# Minibinder substitutions against a NUDIX hydrolase

The target is a NUDIX hydrolase from the Terrabacteria group.

Target sequence: MRVANKAIIVRDEHLLVTVNSGDFPTFYLCPGGGQDHGEDAYAGLRRECREEIGCEVLVGELAFVRDYIAADHEFADQDAWAHQREAYFFCDLAPGAEPRMTDAGDLWQTGIAWLPVDGLHDQPLWPRALARWLATAEADRPRYLGNVN

Starting binder sequence: SDFFFAFLDGDFAEPMGMLMDYLMKKIAELMKDKDIDEMTPQDMFDFLKENLSENQFQVFLIMVGLPPDNPEGSPNFDAKMESFMKYLKKFMQ

This is the structural model for those sequences.
Amino acid sequence: MRVANKAIIVRDEHLLVTVNSGDFPTFYLCPGGGQDHGEDAYAGLRRECREEIGCEVLVGELAFVRDYIAADHEFADQDAWAHQREAYFFCDLAPGAEPRMTDAGDLWQTGIAWLPVDGLHDQPLWPRALARWLATAEADRPRYLGNVN
Amino acid sequence: SDFFFAFLDGDFAEPMGMLMDYLMKKIAELMKDKDIDEMTPQDMFDFLKENLSENQFQVFLIMVGLPPDNPEGSPNFDAKMESFMKYLKKFMQ
Repeated sequence: MRVANKAIIVRDEHLLVTVNSGDFPTFYLCPGGGQDHGEDAYAGLRRECREEIGCEVLVGELAFVRDYIAADHEFADQDAWAHQREAYFFCDLAPGAEPRMTDAGDLWQTGIAWLPVDGLHDQPLWPRALARWLATAEADRPRYLGNVN
Repeated sequence: SDFFFAFLDGDFAEPMGMLMDYLMKKIAELMKDKDIDEMTPQDMFDFLKENLSENQFQVFLIMVGLPPDNPEGSPNFDAKMESFMKYLKKFMQ
């Protein structure tokens, strides 16, 4: 099982996302990634944001935790079964920071975008559950989502 | 396991289902005028390596469970490629 941490950064009713391709149709992810040995979630998330959006972030409250468990397909062997636990944190950009591409980002990353929060369910944003969670009234938001995508 | 994530070197596990679906459609298009029954596992592997981008080929290796460093040297290479070719044939029908 792999552990990853993700930043929910909302400014002016827009969600900050990485833009990714890798010679596939464009898809969006929250900034963040795998937690390295010897770092906590806060340190790992700050490191990933420096790499992916070129900014220091102020890590706030834990929003939710979810599991990603890869779906079976007929030809995959059982050792290819992926399992990642992800923690999503509300984050703010440091004062005066403007997100930008860096040389340290993932090779699949082609940009950065601000997506209107009201339209997220129509965007190729992953996990799909994130758009629903953000659209849910704060008092009704679950903290653990299970295996969702 | 760790093998699966080593190919992605990051957080692309989440969209993997979408990536695999796109890749299957692309391979089916590449194969539309070819006879799978006339190809060996090695013929299919070589064809995909030549016609997919580097990133697309890495997703293919993950999808079929072949290692990145020496996929052809895997003791399961023929079996995994045969399973893929059977699946592709059904997918194209």

Every structure and effect reported here comes from a computational prediction, not a measurement.

## 1. F5→D + A6→R

The F5→D + A6→R mutant is predicted to bind better than the starting design and becomes the template. In helix 1, F5 lay against target R2, but neither D5 nor R6 makes a lasting contact. The benefit may be indirect: although two salt bridges disappear, binder G10 gains a backbone hydrogen bond to target Q84, and binder N55 gains hydrogen bonds to target D23 and W108.

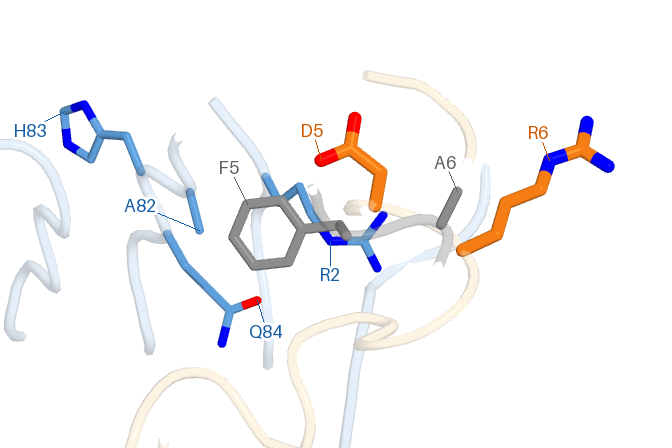
F5→D + A6→R, with old side chains gray, new ones orange, and target R2, A82, H83 and Q84 blue. These views use one predicted model apiece and draw its polar contacts as dashes; a bond that most other predictions lack is treated as absent in the text.

## 2. E14→G + L19→F + K80→R

Modelled affinity after E14→G + L19→F + K80→R stands above the template's, and all three carry forward. In helix 2, glycine removes a carboxylate near target E86, possibly easing repulsion; it gives up a salt bridge to target K6 but keeps the backbone hydrogen bond to target N149. F19 retains leucine's aromatic partners, target F24, F27 and W108, while R80 pairs with target D77. Their contributions cannot be separated.

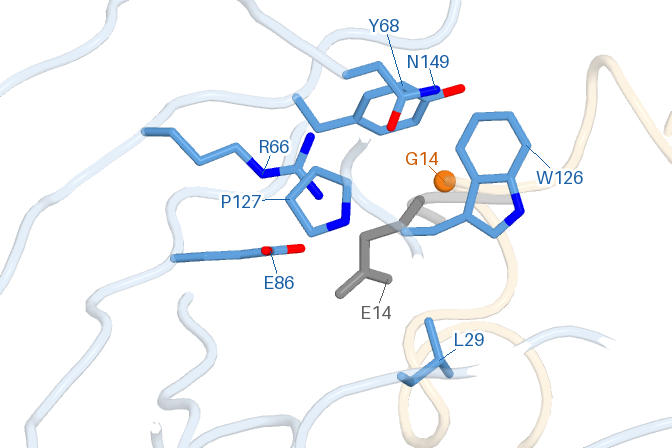
E14→G with target L29, R66, E86, W126 and N149.

## 3. G14→V + L23→F + R80→L

Predicted affinity for G14→V + L23→F + R80→L drops sharply, and no reliable binding arrangement emerges. Branched valine may crowd the backbone's approach to target N149, phenylalanine may not fit where L23 met target F24, and leucine cannot replace R80's salt bridge to target D77.

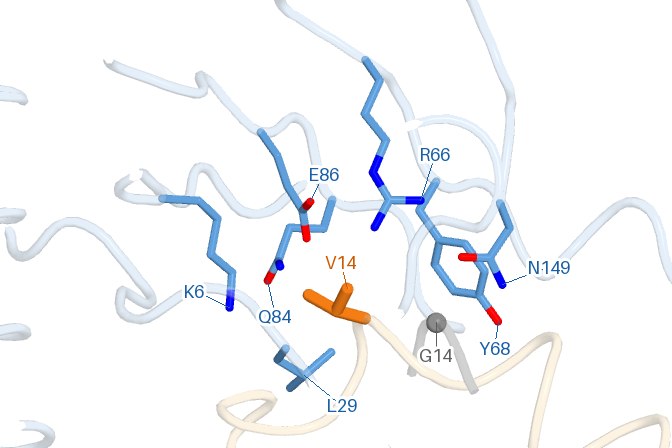
G14→V with target K6, Y68, E86 and N149.

## 4. L8→F + G14→S + N55→P

The L8→F + G14→S + N55→P mutant is expected to bind far worse than the template. F8 reaches target W81 and S14 hydrogen-bonds to target R66, but P55 loses asparagine's hydrogen bonds to target D23 and W108. Proline may also distort helix 4, a plausible cost that the new contacts would not offset.

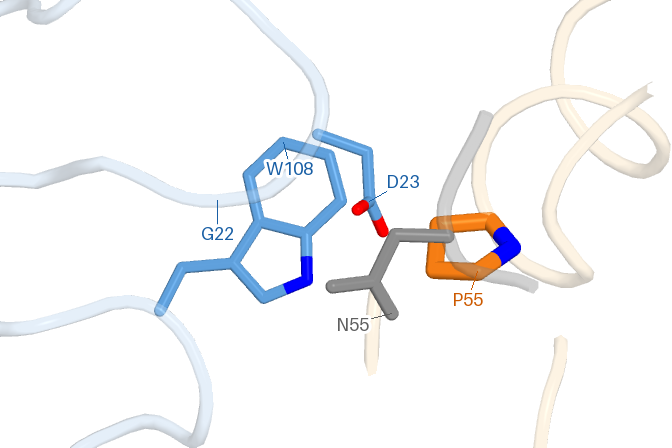
N55→P with target G22, D23 and W108.

## 5. F7→M + N55→T + V64→A

Computed affinity after F7→M + N55→T + V64→A stands far below the template's. M7 loses the ring's contacts with target W81 and W108, and the small A64 no longer reaches target F75. T55 stays beside target G22 and W108 but lacks asparagine's hydrogen bonds. Both nonpolar and polar losses probably contribute.

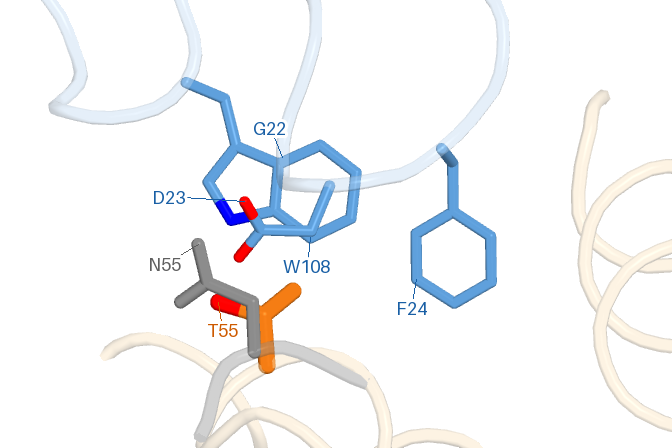
N55→T with target G22, D23, F24 and W108.

## 6. F12→Q + F19→L + S83→A

Predicted affinity for F12→Q + F19→L + S83→A goes down, and the binder shifts position. In helix 2, Q12 gains a hydrogen bond to target D106 but loses phenylalanine's contacts with target N20, L29 and L107. L19 and A83 keep their predecessors' partners, suggesting that the cost lies in placing an amide on a largely hydrophobic patch.

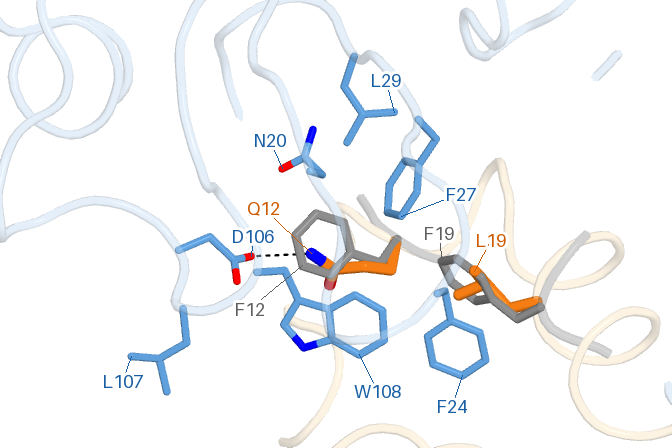
F12→Q + F19→L with target F24, F27, L29, D106, L107 and W108.

## 7. M16→Q + S53→G

The M16→Q + S53→G mutant is predicted to bind much worse, and its placement is uncertain. In the template, M16 rests against target W81 and loop residue S53 hydrogen-bonds to target D23. Glutamine may be too polar for the indole surface, while glycine removes the hydroxyl and could loosen the loop.

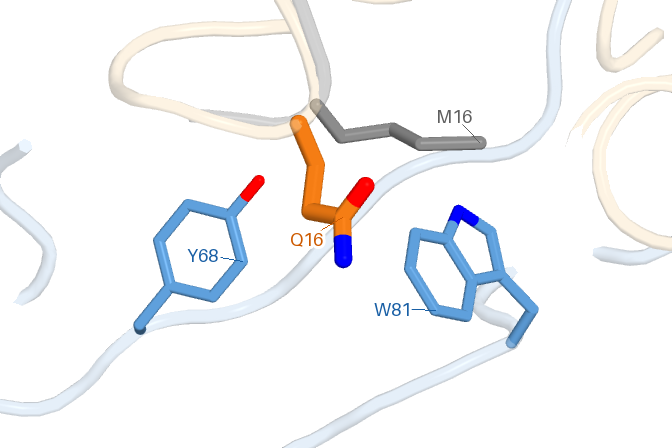
M16→Q, overlaid on the template's pose, with target Y68 and W81.

## 8. Y22→M + F84→L

Modelled affinity after Y22→M + F84→L falls far below the template's. M22 still meets target F24 and P25, whereas L84 in helix 5 only grazes F84's partner, target F75. Binder N55 also loses its hydrogen bond to target D23. Flat rings may cover these target phenylalanines better than aliphatic chains do.

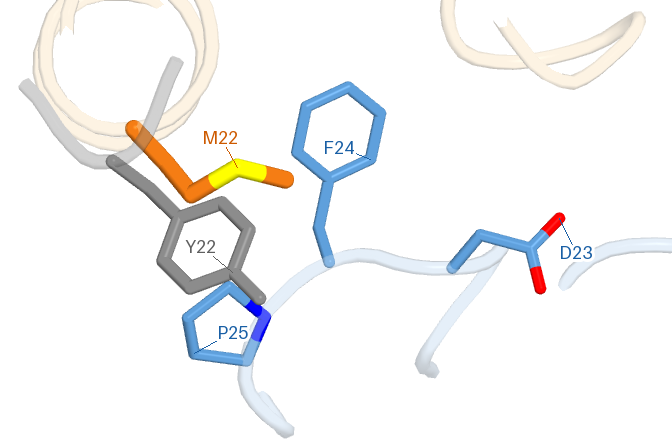
Y22→M with target D23, F24 and P25.

## 9. V64→M + S83→W

Predicted affinity for V64→M + S83→W goes down steeply, leaving no dependable model of the complex. Both original residues touch target F75, from helices 4 and 5. Enlarging them together may overfill the space around that ring.

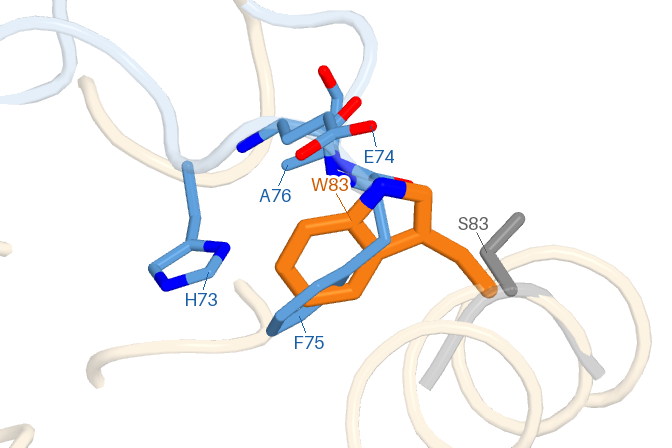
S83→W, overlaid on the template's pose, with target H73, E74, F75 and A76.

## 10. F3→D + Q56→Y + F84→M

The F3→D + Q56→Y + F84→M mutant is expected to bind far worse and cannot be placed reliably. The template suggests possible causes: aspartate puts charge where F3 met target L107 and W108, tyrosine removes the amide that hydrogen-bonded to the backbone of target D23, and methionine removes a ring beside target F75.

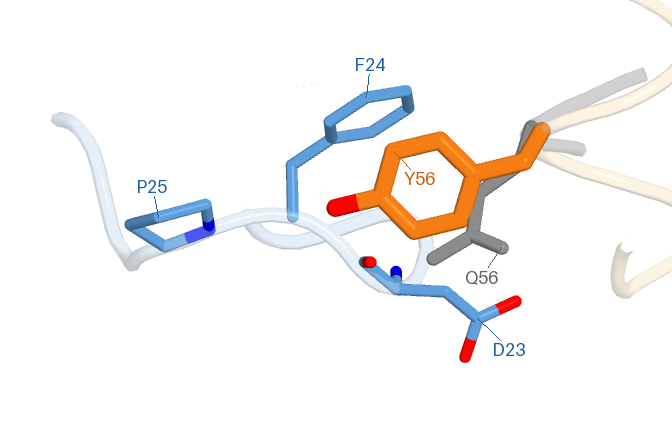
Q56→Y, overlaid on the template's pose, with target D23, F24 and P25.

## 11. D11→S + P67→F + P68→G

Computed affinity after D11→S + P67→F + P68→G stands above the template's, making this mutant the new template. Loop residue D11 formed a salt bridge with target K6 but sat near the acidic target E86. Neutral S11 hydrogen-bonds to both and still bonds to target Q84. Binder D5 gains a salt bridge to target R2, and binder D9 a backbone hydrogen bond to target G34. Relieved repulsion is a likely reason, though F67 and G68, which make no stable target contact, could help by reshaping their loop.

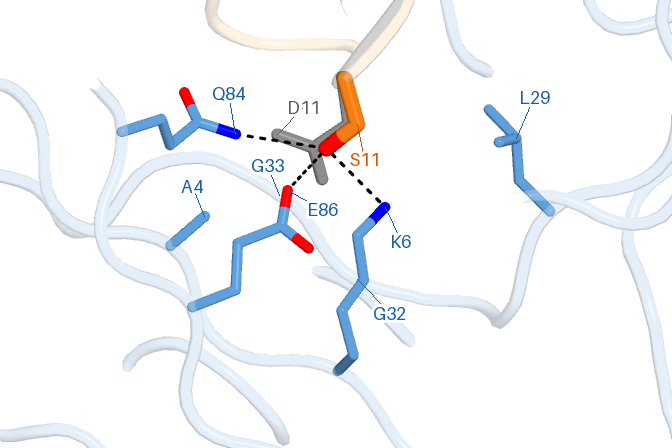
D11→S with target K6, Q84 and E86.

## 12. V59→F + R80→V

Predicted affinity for V59→F + R80→V falls sharply against the new template. In helix 4, V59 touched target F24 and W108; F59 keeps only the former, perhaps being too bulky for the site. V80 loses arginine's hydrogen bond to the backbone of target F75, and helix 1 sheds contacts too.

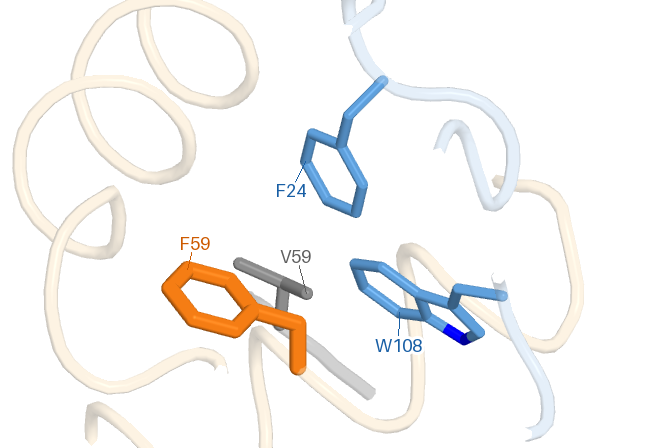
V59→F with target F24 and W108.

## 13. R6→N + P15→V

The R6→N + P15→V mutant is predicted to bind far worse. The shorter N6 loses arginine's contact with target L107, and binder D5 and D9 lose their salt bridges to target R2. V15 keeps proline's partners, target F27 and W126, so contacts alone reveal no cost there; proline's rigidity may help position the neighbouring loop.

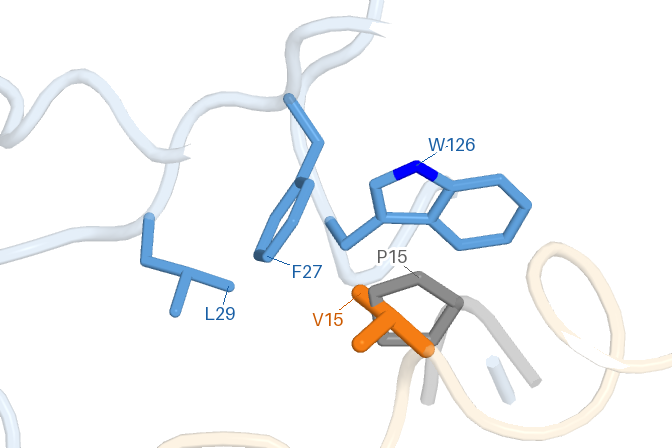
P15→V with target F27, L29 and W126.

## 14. D9→L + F12→S + M18→L

Modelled affinity after D9→L + F12→S + M18→L lies far below the template's. L9 forfeits the salt bridge to target R2 and the backbone bond to target G34. S12 keeps target F27 but loses target L29, L107 and W108, again suggesting that this site prefers a large hydrophobic group. L18 exchanges target P25 and F27 for W126.

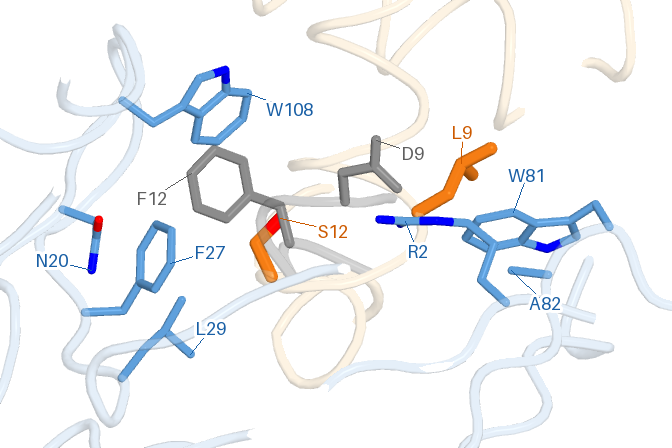
F12→S + D9→L with target R2, F27, L29 and W108.

## 15. F7→M + A13→E + I62→K

Predicted affinity for F7→M + A13→E + I62→K drops a long way, and the binder moves. A13 lay against target Y68 and W81, with a backbone bond to the tyrosine. E13 instead pairs with target K6 near target E86, possibly reviving the repulsion inferred for binder D11 and E14. M7 again loses both target tryptophans, while K62 keeps isoleucine's contact with target W81.

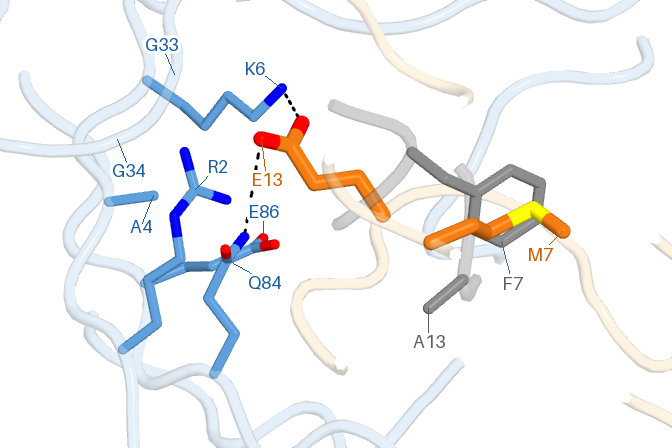
A13→E + F7→M with target R2, K6, Q84 and E86.

## 16. D5→T + L8→I + P15→M

The D5→T + L8→I + P15→M mutant is expected to bind worse than the template. Neutral T5 loses the salt bridge to target R2, although I8 adds a backbone hydrogen bond to that arginine. M15 still touches target F27 and W126. Binder F7, D9 and S11 lose contacts with target W81, G34 and Q84, respectively, suggesting a poorer fit along this segment.

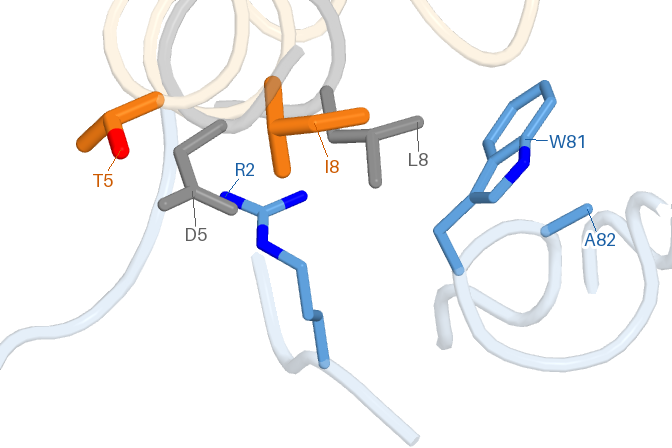
L8→I + D5→T with target R2, W81 and A82.

## Final design

Mutant 11 is the best overall, with a confidently modelled interface and predicted binding far better than at the start. It carries F5→D + A6→R + D11→S + E14→G + L19→F + P67→F + P68→G + K80→R.

Final binder sequence: SDFFDRFLDGSFAGPMGMFMDYLMKKIAELMKDKDIDEMTPQDMFDFLKENLSENQFQVFLIMVGLFGDNPEGSPNFDARMESFMKYLKKFMQ

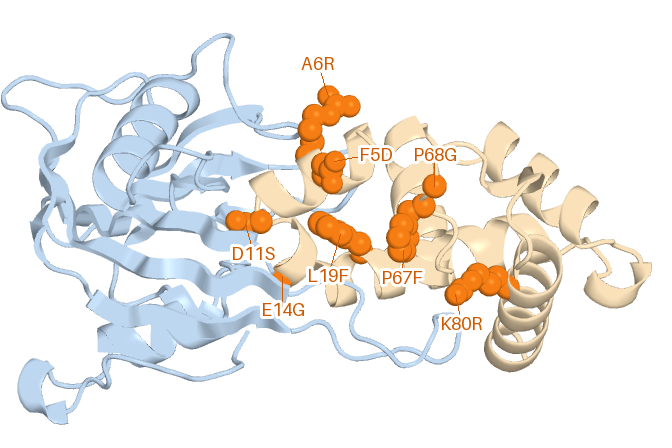
The final complex, with the target pale blue, the binder pale orange and side chains that differ from the start as orange spheres.

Because substitutions come in groups, individual preferences remain inferences. The predictions favor hydrophobic coverage of the target's aromatic residues: binder F3, F7 and F12 around target W108, binder F7 and M16 on target W81, and binder F19 and Y22 on target F24. Compact side chains appear to suit binder P15 and V59, and target F75 is best served by binder V64 and F84.

Among polar contacts, they favor acidic D5 and D9 facing target R2, a neutral hydroxyl at S11 between target K6 and E86, hydrogen-bonding S53, N55 and Q56 around target D23, and a long R80 reaching the backbone of target F75. Small A13 and G14 suit backbone bonding to target Y68 and N149.

The predictions disfavor carboxylates near target E86, polar replacements for binder F12, loss of the rings at binder positions 7 and 84, and much added bulk at binder positions 14, 59, 64 and 83.